The starting design is an antibody Fv that sits against a mostly helical surface of the YfcL protein from Alteromonadaceae. Nothing here was measured: structures and outcomes alike are computational predictions.

Target: MMMNFEQYCAAIEAAFDATVEQGSDDELFMAGYLHGHFSLVVARCELDASLTITALQSAMQESLQQAFEKGELDGDDQQQVQRFWLGLQPA

Starting design: VH: QVQLQESGPGLVKPSETLSLTCTVSGGSIRGFSWSWVRQPPGKGLEWIGYISFGRTTDYNPSLKSRLTISVDMSKSQFSLTLSSATAADTAVYYCARGIVPFIPHGLAYWGQGTLVTVSS VL: DIVMTQSPLSLPVTPGEPASISCRSSQSLLVSLGLNYLAWYLQKPGQSPQLLIYLGFKRASGVPDRFSGSGSGTDFTLKISRVEAEDVGVYYCMQSLQAPFTFGQGTRLEIK

Predicted starting complex, target first:
């Protein structure tokens, strides 16, 4: 079943909520970091009227890569954050 | 729907500690940043500080030496203490939560506010 | 501290007319992706503040589309396309770029 942009974002928000309820402290840190990026990326997609899952995924990856290049996280944290982001997205 | 309610004494004597509690219902306290904001009668809004999920506090520098914000996960409460109260601390105190878990870029949920008067 | 300056401080309006409130910050509120950490609140008489706009432009849930936010960097505007009686109150802008988060001094909107 194909989701539209709004449904996809709602599913990701539900996954953030589940992490708040059930996640470890490490997962909570990763969720908070990712939610900050996600909220800005969604707002940018809205401003650009680029309301597609592909635009969301591409902008999110670009946002994370730029933050990693600035040295915000060490290599192990970068890998964990990337893996966690993939897991937050609907299949 | 998440709801916030401030509680605590309405009257505090000078030099004593002002203490308030915010009770959170209809949602999880875990994983969010929780803010205190105050408003002296007839005046504007002043941000006091917040406590981030699983992290340190961030305080208004003008209050930092007297201020403690803490959270009690088991009671779904977060608290404010402000030591050495003066008349300048008389205000309506609000607790608030941001839209997103990590940083409170917009305070979307507010308590009703509670007036605290500092007077002899 | 980032100083937030609002104008006008008092804004009498006739119902059905547009209204515009300006907010200027002492330093840029621009963050990544061309967004700004600027919010607008309305405090109706006797009530808690309510969030209208965040990220400079985005309406909070349940806020009517007659409210809009614009601007970037240091200059921001809240517009009400057609003022209604329930819009009466004090409007505040707030920056959340860095602690201490700071509010403008408020703009009192009144029906004339």
């Amino acid at each position: 079943m194909m989701m539209n942009f709004e449904q996809y974002c709602a599913a990701i928000e539900a996954a953030f909520d589940a992490t708040v309820e059930q996640g470890s402290d490490d997962e909570l840190f990763m969720a908070g970091y990712l939610h900050g990026h996600f909220s800005l990326v969604v707002a940018r997609c809205e401003l650009d009227a680029s309301l597609t899952i592909t635009a969301l995924q591409s902008a999110m990856q670009e946002s994370l890569q730029q933050a990693f290049e600035k040295g915000e996280l060490d290599g192990d944290d970068q890998q964990q954050v990337q893996r966690f982001w993939l897991g937050l997205q609907p299949a | 729907q998440v709801q916030l309610q401030e509680s605590g004494p309405g009257l505090v004597k000078p030099s004593e500690t002002l203490s308030l509690t915010c009770t959170v219902s209809g949602g999880s306290i875990r994983g969010f940043s929780w803010s205190w904001v105050r408003q002296p009668p007839g005046k504007g809004l002043e941000w006091i500080g917040y406590i981030s999920f699983g992290r340190t506090t961030d305080y208004n520098p003008s209050l930092k030496s007297r201020l403690t914000i803490s959270v009690d996960m088991s009671k779904s409460q977060f608290s404010l203490t402000l030591s050495s109260a003066t008349a300048a601390d008389t205000a309506v105190y609000y607790c608030a939560r941001g839209i997103v878990p990590f940083i409170p870029h917009g305070l979307a949920y507010w308590g009703q506010g509670t007036l605290v008067t500092v007077s002899s | 501290d980032i100083v937030m300056t609002q104008s006008p401080l008092s804004l009498p309006v006739t119902p059905g007319e547009p209204a515009s409130i300006s907010c200027r910050s002492s330093q840029s509120l621009l963050v990544s992706l061309g967004l700004n950490y600027l919010a607008w609140y309305l405090q109706k008489p006797g009530q808690s503040p309510q969030l209208l706009i965040y990220l400079g432009f985005k309406r909070a849930s349940g806020v009517p589309d007659r409210f809009s936010g614009s601007g970037s960097g240091t200059d921001f505007t809240l517009k009400i396309s057609r003022v209604e009686a329930e819009d009466v109150g004090v409007y505040y802008c707030m920056q959340s770029l860095q602690a201490p988060f700071t509010f403008g001094q408020g703009t009192r909107l009144e029906i004339k």

Binder residues are marked HC (heavy chain) or LC (light chain), and unmarked residues are the target's. Numbering is sequential along each chain.

At one end of the site, HC Arg30 forms a salt bridge with Asp25, hydrogen-bonds to the backbone of Val20 and Gly23, and joins HC Phe53 against Leu28. In the middle, HC Pro101 and HC Phe102 rest on His35 and Gly32. At the other end, LC Leu33, LC Leu35 and LC Leu55 gather around Leu40, LC Phe57 covers Ala43 and Leu47, and LC Lys58 pairs with Glu46.

## Design 1

Phenylalanine goes in place of HC Gly54 in CDR-H2, and tryptophan in place of LC Leu33 in CDR-L1. The glycine has no lasting contact; the leucine touches Leu40, Val41 and Arg44.

This variant is predicted to be a better binder than the start, and becomes the incumbent, the design on which further swaps are made. The phenylalanine meets Phe29. The tryptophan keeps Val41 and a backbone hydrogen bond to Arg44, reaches Ala59 and Glu62, and hydrogen-bonds to Ser63. Both cover new surface, so either could explain the gain.

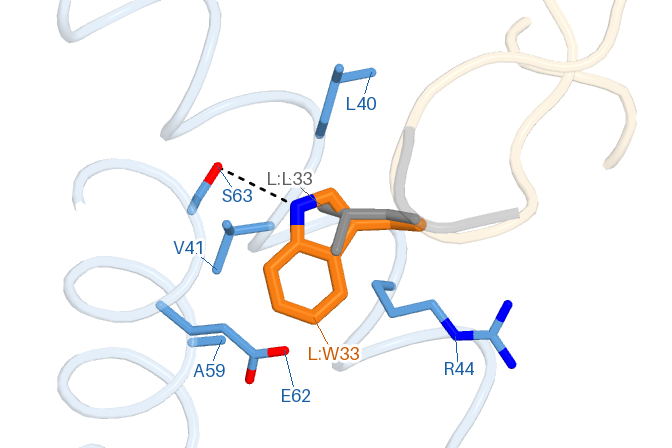
Tryptophan in place of LC Leu33 near Val41, Arg44 and Ser63, with the old side chain gray, the new one orange and target residues blue. Throughout, dashed lines are the polar contacts of just the one model drawn; the text counts only contacts that most of the models share.

## Design 2

Isoleucine goes in place of LC Leu35, which lies against Leu40 and Ala43 from CDR-L1.

Should this swap be made, recognition of the target is expected to deteriorate. Isoleucine touches the same residues, so the contacts leave the loss unexplained.

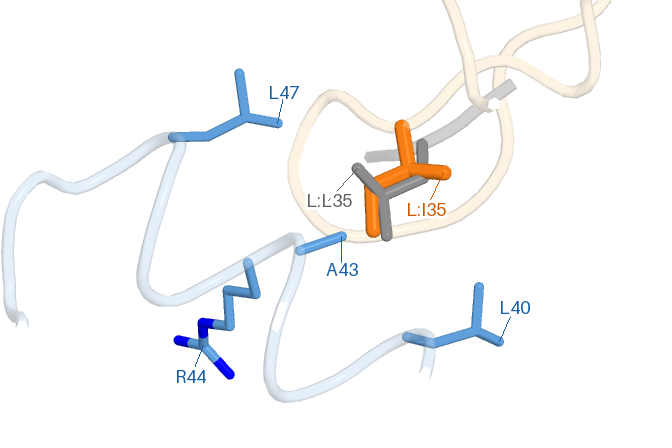
Isoleucine in place of LC Leu35, beside Leu40 and Ala43.

## Design 3

In CDR-H3, leucine goes in place of HC Val100, which touches His35, and tryptophan in place of HC Phe102, which covers Ala31, Gly32 and His35. Aspartate also goes in place of LC Trp33, which reaches from Val41 to Ser63.

In the model, this variant performs worse than the incumbent. The binder shifts, putting the leucine on Leu40 and the new tryptophan on Tyr33, while the aspartate only grazes Leu40 and Arg44. Extra bulk in CDR-H3 may cause the movement.

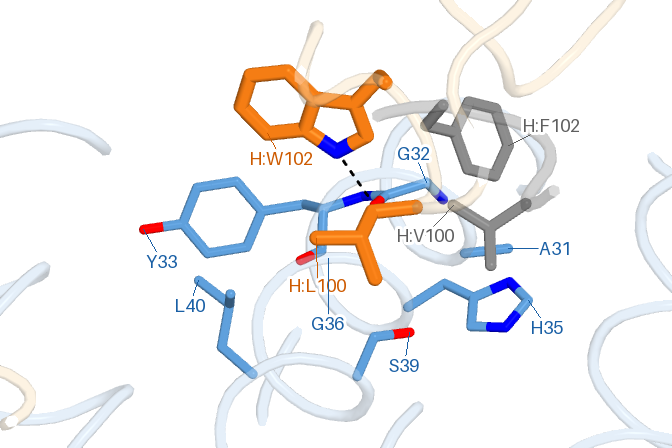
Tryptophan in place of HC Phe102 and leucine in place of HC Val100, near Tyr33, His35 and Leu40.

## Design 4

Serine goes in place of HC Phe102, and tyrosine in place of HC Ile103. The old pair lies along Ala31, Gly32, His35 and Gly36.

The swaps greatly reduce predicted affinity. Serine just brushes Gly36, tyrosine finds no stable partner, and HC Val100 leaves His35. Glycines leave a helix surface open to close packing, and the new pair probably fits that surface poorly.

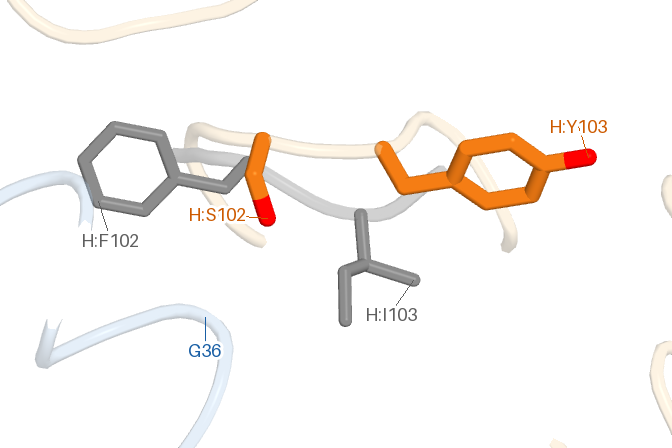
Serine in place of HC Phe102 and tyrosine in place of HC Ile103 near Gly36, with the old binder laid onto the new pose.

## Design 5

Tyrosine goes in place of HC Phe102, over Ala31, Gly32 and His35, and aspartate in place of LC Trp33, the partner of Ser63.

This variant is computed to be about as good a binder as the incumbent, which stays. Tyrosine rests on Gly32 and Tyr33. Aspartate makes little contact, but neighboring LC Gly34 gains a backbone hydrogen bond to Arg44. The tryptophan is dispensable in this combination, perhaps because the new contacts compensate.

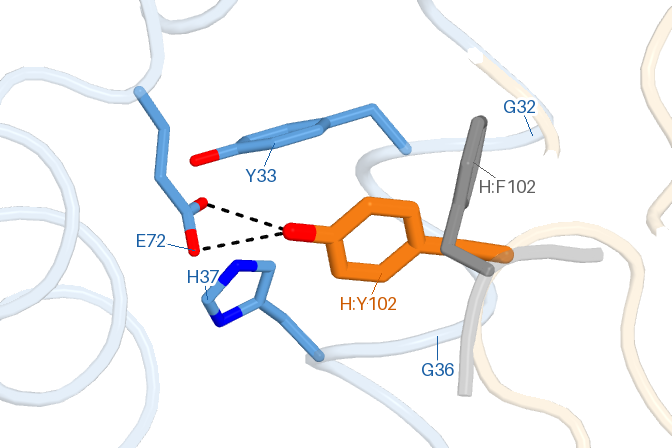
Tyrosine in place of HC Phe102 near Gly32 and Tyr33, with the old binder laid onto the new pose.

## Design 6

Valine goes in place of HC Arg30, the CDR-H1 residue bonded to the backbone of Val20 and Gly23, and isoleucine in place of LC Trp33, which spans Val41 to Ser63.

With these swaps, recognition is expected to deteriorate sharply. No reliable pose emerges, so new contacts cannot be described. Valine cannot form arginine's side-chain hydrogen bonds, which may contribute.

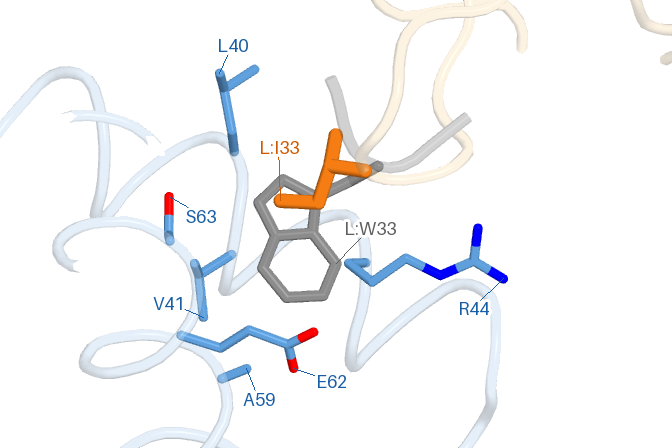
Isoleucine in place of LC Trp33, with Val41, Arg44 and Ser63.

## Design 7

Phenylalanine goes in place of HC Pro101, methionine in place of HC Phe102, and glutamine in place of LC Gly34. The proline touches Val20 and His35, the old phenylalanine covers Gly32, and the glycine skims Arg44.

This variant performs far worse than the incumbent in the prediction, and its placement is uncertain. Proline and glycine both shape loops, so altered backbones are a possible cause.

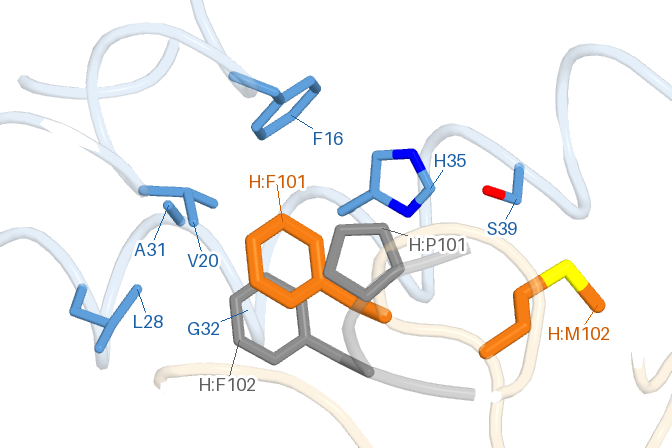
Phenylalanine in place of HC Pro101 and methionine in place of HC Phe102, with Val20, Gly32 and His35.

## Design 8

Asparagine goes in place of HC Gly31, a CDR-H1 residue in faint contact with Val20.

The swap reduces modelled affinity. Asparagine only brushes Leu28 and Gly32, while HC Phe102 loses Ala31 and LC Trp33 loses Ala59 and its backbone bond to Arg44. A side chain here may nudge the whole binder.

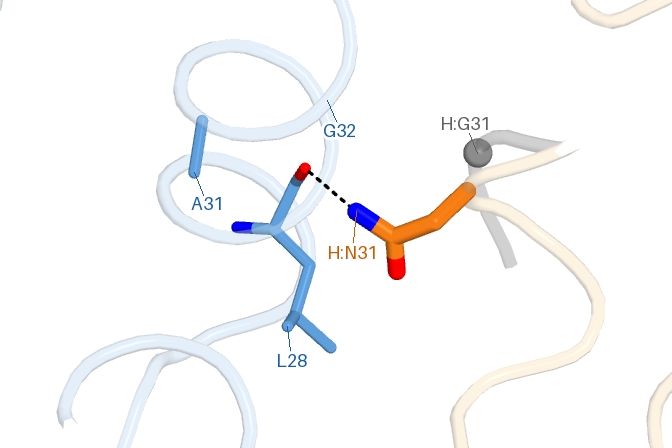
Asparagine in place of HC Gly31 near Leu28, Ala31 and Gly32, with the old binder laid onto the new pose.

## Design 9

Tyrosine goes in place of HC Phe32, which grazes Val20, and leucine in place of LC Phe57, which covers Ala43 and Leu47 from CDR-L2.

This variant is predicted to be a far worse binder than the incumbent. It has no dependable pose, so contacts cannot show whether the added hydroxyl or the lost ring matters more.

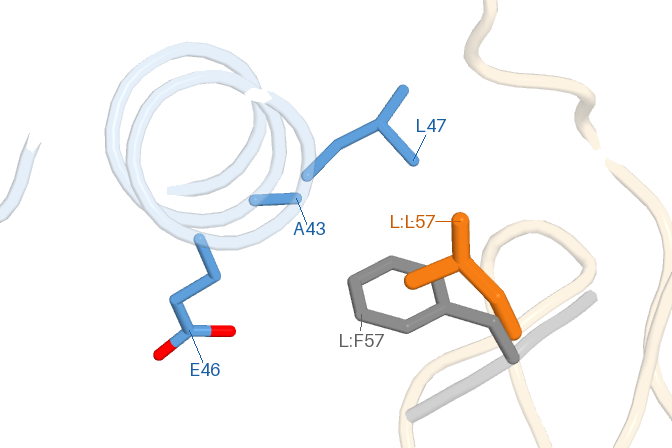
Leucine in place of LC Phe57, with Ala43, Glu46 and Leu47.

## Design 10

Valine goes in place of HC Arg30, isoleucine in place of HC Phe54, and tyrosine in place of LC Trp33. The old residues engage the region around Gly23, the ring of Phe29 and the patch from Val41 to Ser63, respectively.

Should these swaps be made, predicted recognition will deteriorate greatly. Valine scarcely reaches Val20, isoleucine has no consistent contact, and tyrosine keeps only Arg44. Thinning both ends of the interface at once is the likely cost.

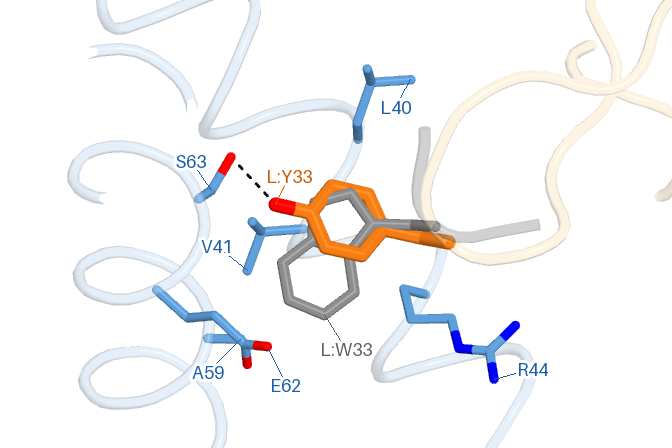
Tyrosine in place of LC Trp33, with Val41, Arg44 and Ser63.

## Design 11

Lysine goes in place of HC Arg30, and tryptophan in place of both HC Phe53 and LC Leu35. The old HC residues share Leu28, and the leucine touches Leu40 and Ala43.

Against the target, the modelled variant performs far worse than the incumbent. Its position is unresolved; the large indole rings may not fit, though the lysine could also contribute.

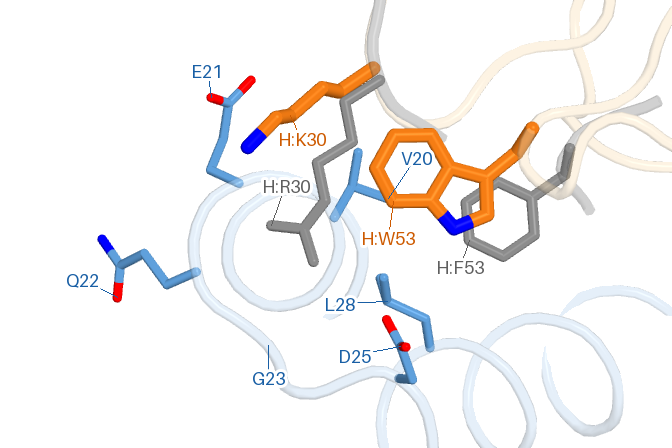
Lysine in place of HC Arg30 and tryptophan in place of HC Phe53 near Asp25 and Leu28, with the variant laid onto the earlier pose.

## Design 12

Alanine goes in place of HC Phe54, which leans on Phe29.

The swap is roughly neutral for predicted affinity and is not kept. Alanine loses Phe29, while HC Pro101 gains a backbone hydrogen bond to His35 and HC Phe102 reaches Phe16. The ring seems to add little, hinting that the tryptophan matters more in design 1.

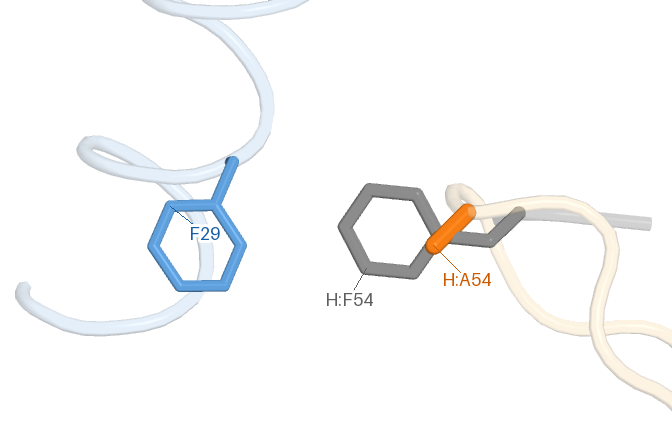
Alanine in place of HC Phe54, beside Phe29.

## Design 13

Isoleucine goes in place of HC His105, a CDR-H3 residue that hydrogen-bonds to Ser39.

This variant is computed to be a better binder and becomes the incumbent. Isoleucine only skims Ser39 and Leu40, but HC Pro101 gains Gly32, and HC Phe102 trades Ala31 for Phe29 and Tyr33. Better loop packing may outweigh the hydrogen bonds lost to Ser39 and, elsewhere, to Val20 and Arg44.

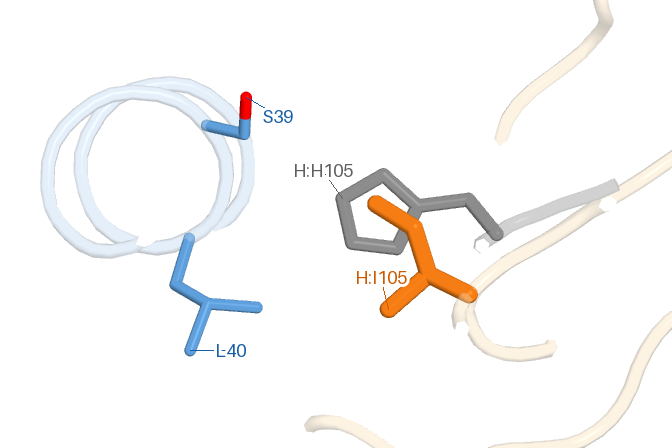
Isoleucine in place of HC His105, beside Ser39 and Leu40.

## Design 14

Arginine goes in place of HC Ile103, which now rests on Gly36 and Leu40.

With this swap, recognition is expected to deteriorate severely. Arginine finds no lasting contact, HC Val100 and HC Pro101 lose packing, and HC Arg30 loses its salt bridge. A long, charged side chain probably suits this nonpolar spot poorly.

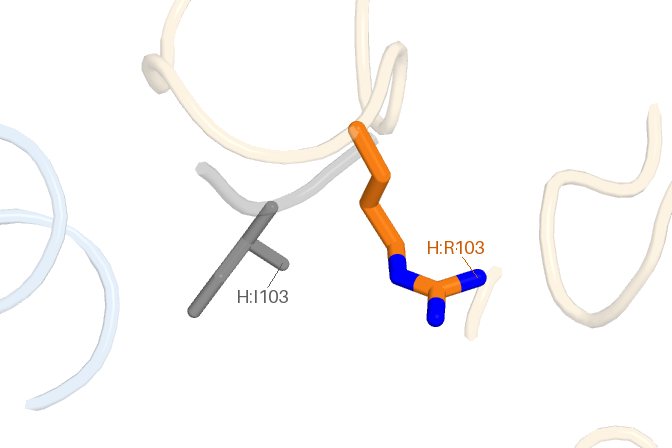
Arginine in place of HC Ile103, with the old binder laid onto the new pose and no target residue close enough to draw.

## Design 15

Tryptophan goes in place of LC Phe57, which lies on Ala43, Glu46 and Leu47.

The variant is predicted to perform far worse than the incumbent. Tryptophan touches the same residues, and although LC Lys58 stops packing against Glu46, hydrogen bonds return elsewhere. The contacts do not explain so large a drop.

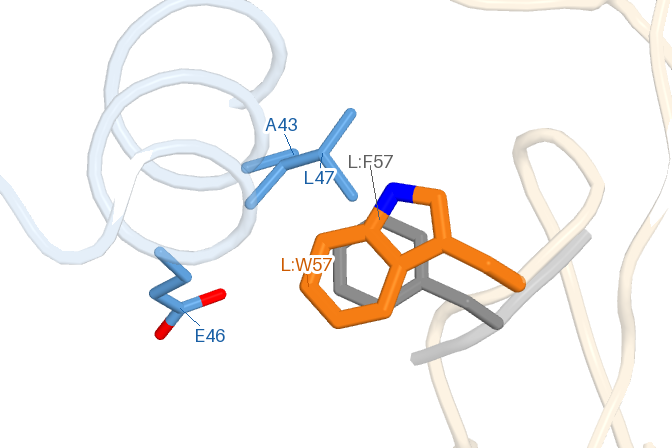
Tryptophan in place of LC Phe57, against Ala43, Glu46 and Leu47.

## Design 16

In CDR-L1, aspartate goes in place of LC Ser32, which has no regular contact, and isoleucine in place of LC Leu35, on Leu40 and Ala43.

Together the swaps are about neutral for computed affinity, and the incumbent stays. Isoleucine keeps the same partners, and aspartate grazes Leu40 as LC Trp33 leaves it. Since isoleucine alone is unfavorable in design 2, aspartate may offset it, although the incumbent has also changed.

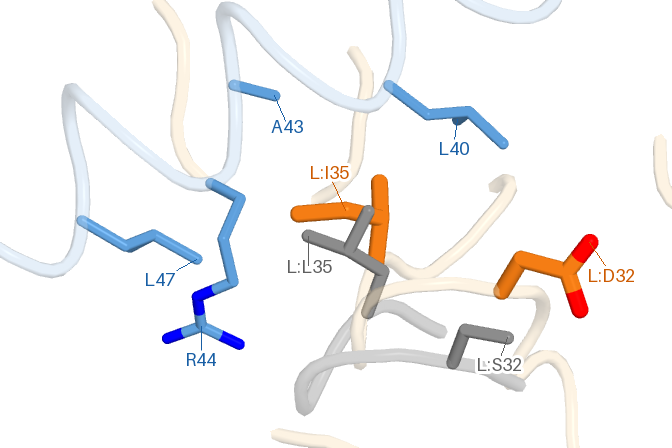
Isoleucine in place of LC Leu35 and aspartate in place of LC Ser32, near Leu40, Ala43 and Arg44.

## Design 17

Arginine goes in place of HC Ile103, aspartate in place of LC Ser32, and isoleucine in place of LC Leu35. The old isoleucine and leucine share Leu40, while the serine has no fixed partner.

This variant is a far worse predicted binder than the incumbent. Neither charged residue holds a contact, the new isoleucine moves to Arg44, and HC Phe102 leaves Phe29 and Gly32. Comparison with designs 14 and 16 points to the arginine.

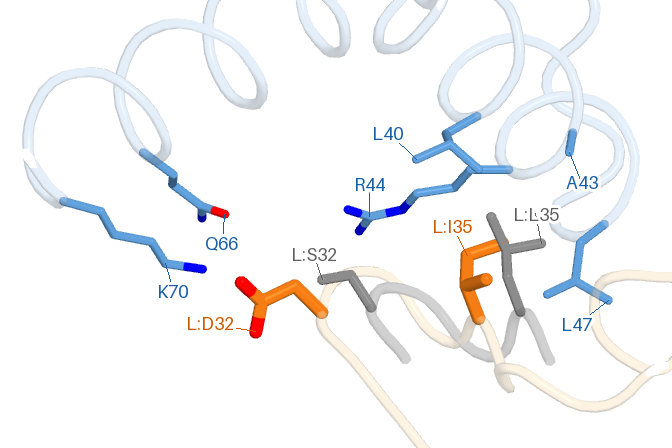
Isoleucine in place of LC Leu35 and aspartate in place of LC Ser32, with Leu40, Arg44, Gln66 and Lys70.

## Design 18

Alanine goes in place of LC Val31, aspartate in place of LC Ser32, and, in CDR-L3, histidine in place of LC Phe101. None of the old residues touches the target consistently.

Should these swaps be made, recognition is predicted to improve, and all are kept. Of the new residues, only aspartate even brushes the target, at Leu40. LC Trp33 leaves Leu40 and regains Ala59, Glu62 and its backbone bond to Arg44. The gain may come indirectly from reseating CDR-L1, and no single swap can take the credit.

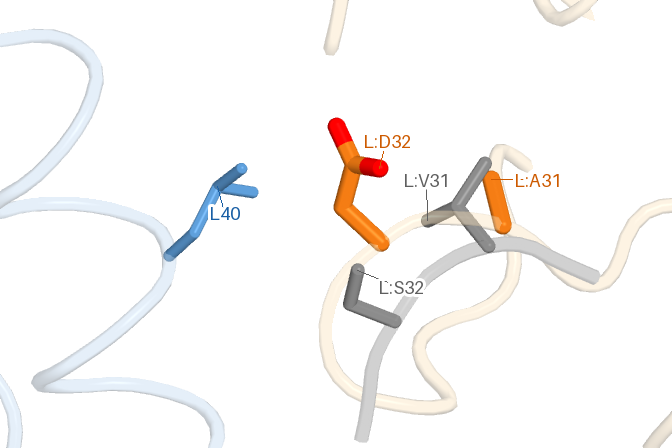
Aspartate in place of LC Ser32 and alanine in place of LC Val31, near Leu40.

## What the predictions favor

Design 18 is the best overall, with a confidently modelled interface and far better predicted binding than the start. It carries HC Phe54 and LC Trp33 from design 1, HC Ile105 from design 13, and its own LC Ala31, LC Asp32 and LC His101.

Final design: VH: QVQLQESGPGLVKPSETLSLTCTVSGGSIRGFSWSWVRQPPGKGLEWIGYISFFRTTDYNPSLKSRLTISVDMSKSQFSLTLSSATAADTAVYYCARGIVPFIPIGLAYWGQGTLVTVSS VL: DIVMTQSPLSLPVTPGEPASISCRSSQSLLADWGLNYLAWYLQKPGQSPQLLIYLGFKRASGVPDRFSGSGSGTDFTLKISRVEAEDVGVYYCMQSLQAPHTFGQGTRLEIK

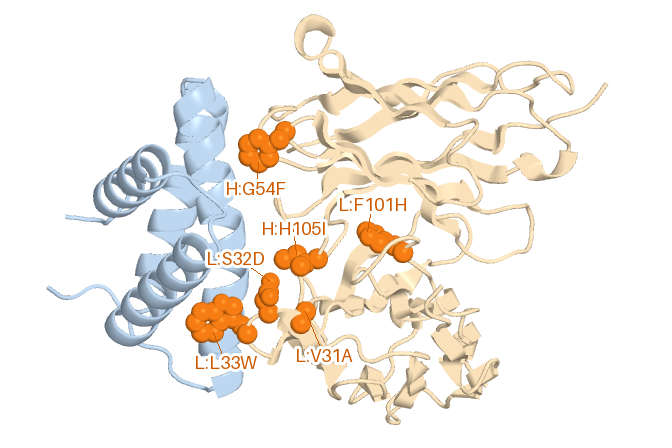
The final complex, with the target pale blue, the binder pale orange and side chains that differ from the start as orange spheres.

The predictions favor a closely fitted nonpolar center with polar contacts at its ends. In the center, HC Val100, HC Pro101, HC Phe102 and HC Ile103 cover the target helix from Gly32 to Leu40. The clearest preference there is for an aliphatic side chain at HC 103. Phenylalanine suits HC 102, and tyrosine may too. At HC 105, isoleucine is favored over a hydrogen-bonding histidine.

At one end, HC Arg30 offers hydrogen bonding to the target backbone and shares Leu28 with aromatic HC Phe53. Every design lacking that arginine fares far worse, though always with other swaps present. The ring at HC 54 appears optional.

At the other end, leucines at LC 35 and LC 55 cover Leu40, phenylalanine at LC 57 lies over Ala43 and Leu47, and LC Lys58 supplies a positive charge for Glu46. Tryptophan at LC 33 extends the interface to Ser63, although one combination holds level without it. Residues with little direct contact are also worth varying, since they may help seat their neighbors.

The swaps most clearly disfavored are arginine at HC 103 and tryptophan at LC 57, followed by asparagine at HC 31 and isoleucine on its own at LC 35. Where a side chain already fits this target, even a close chemical relative can lower predicted affinity.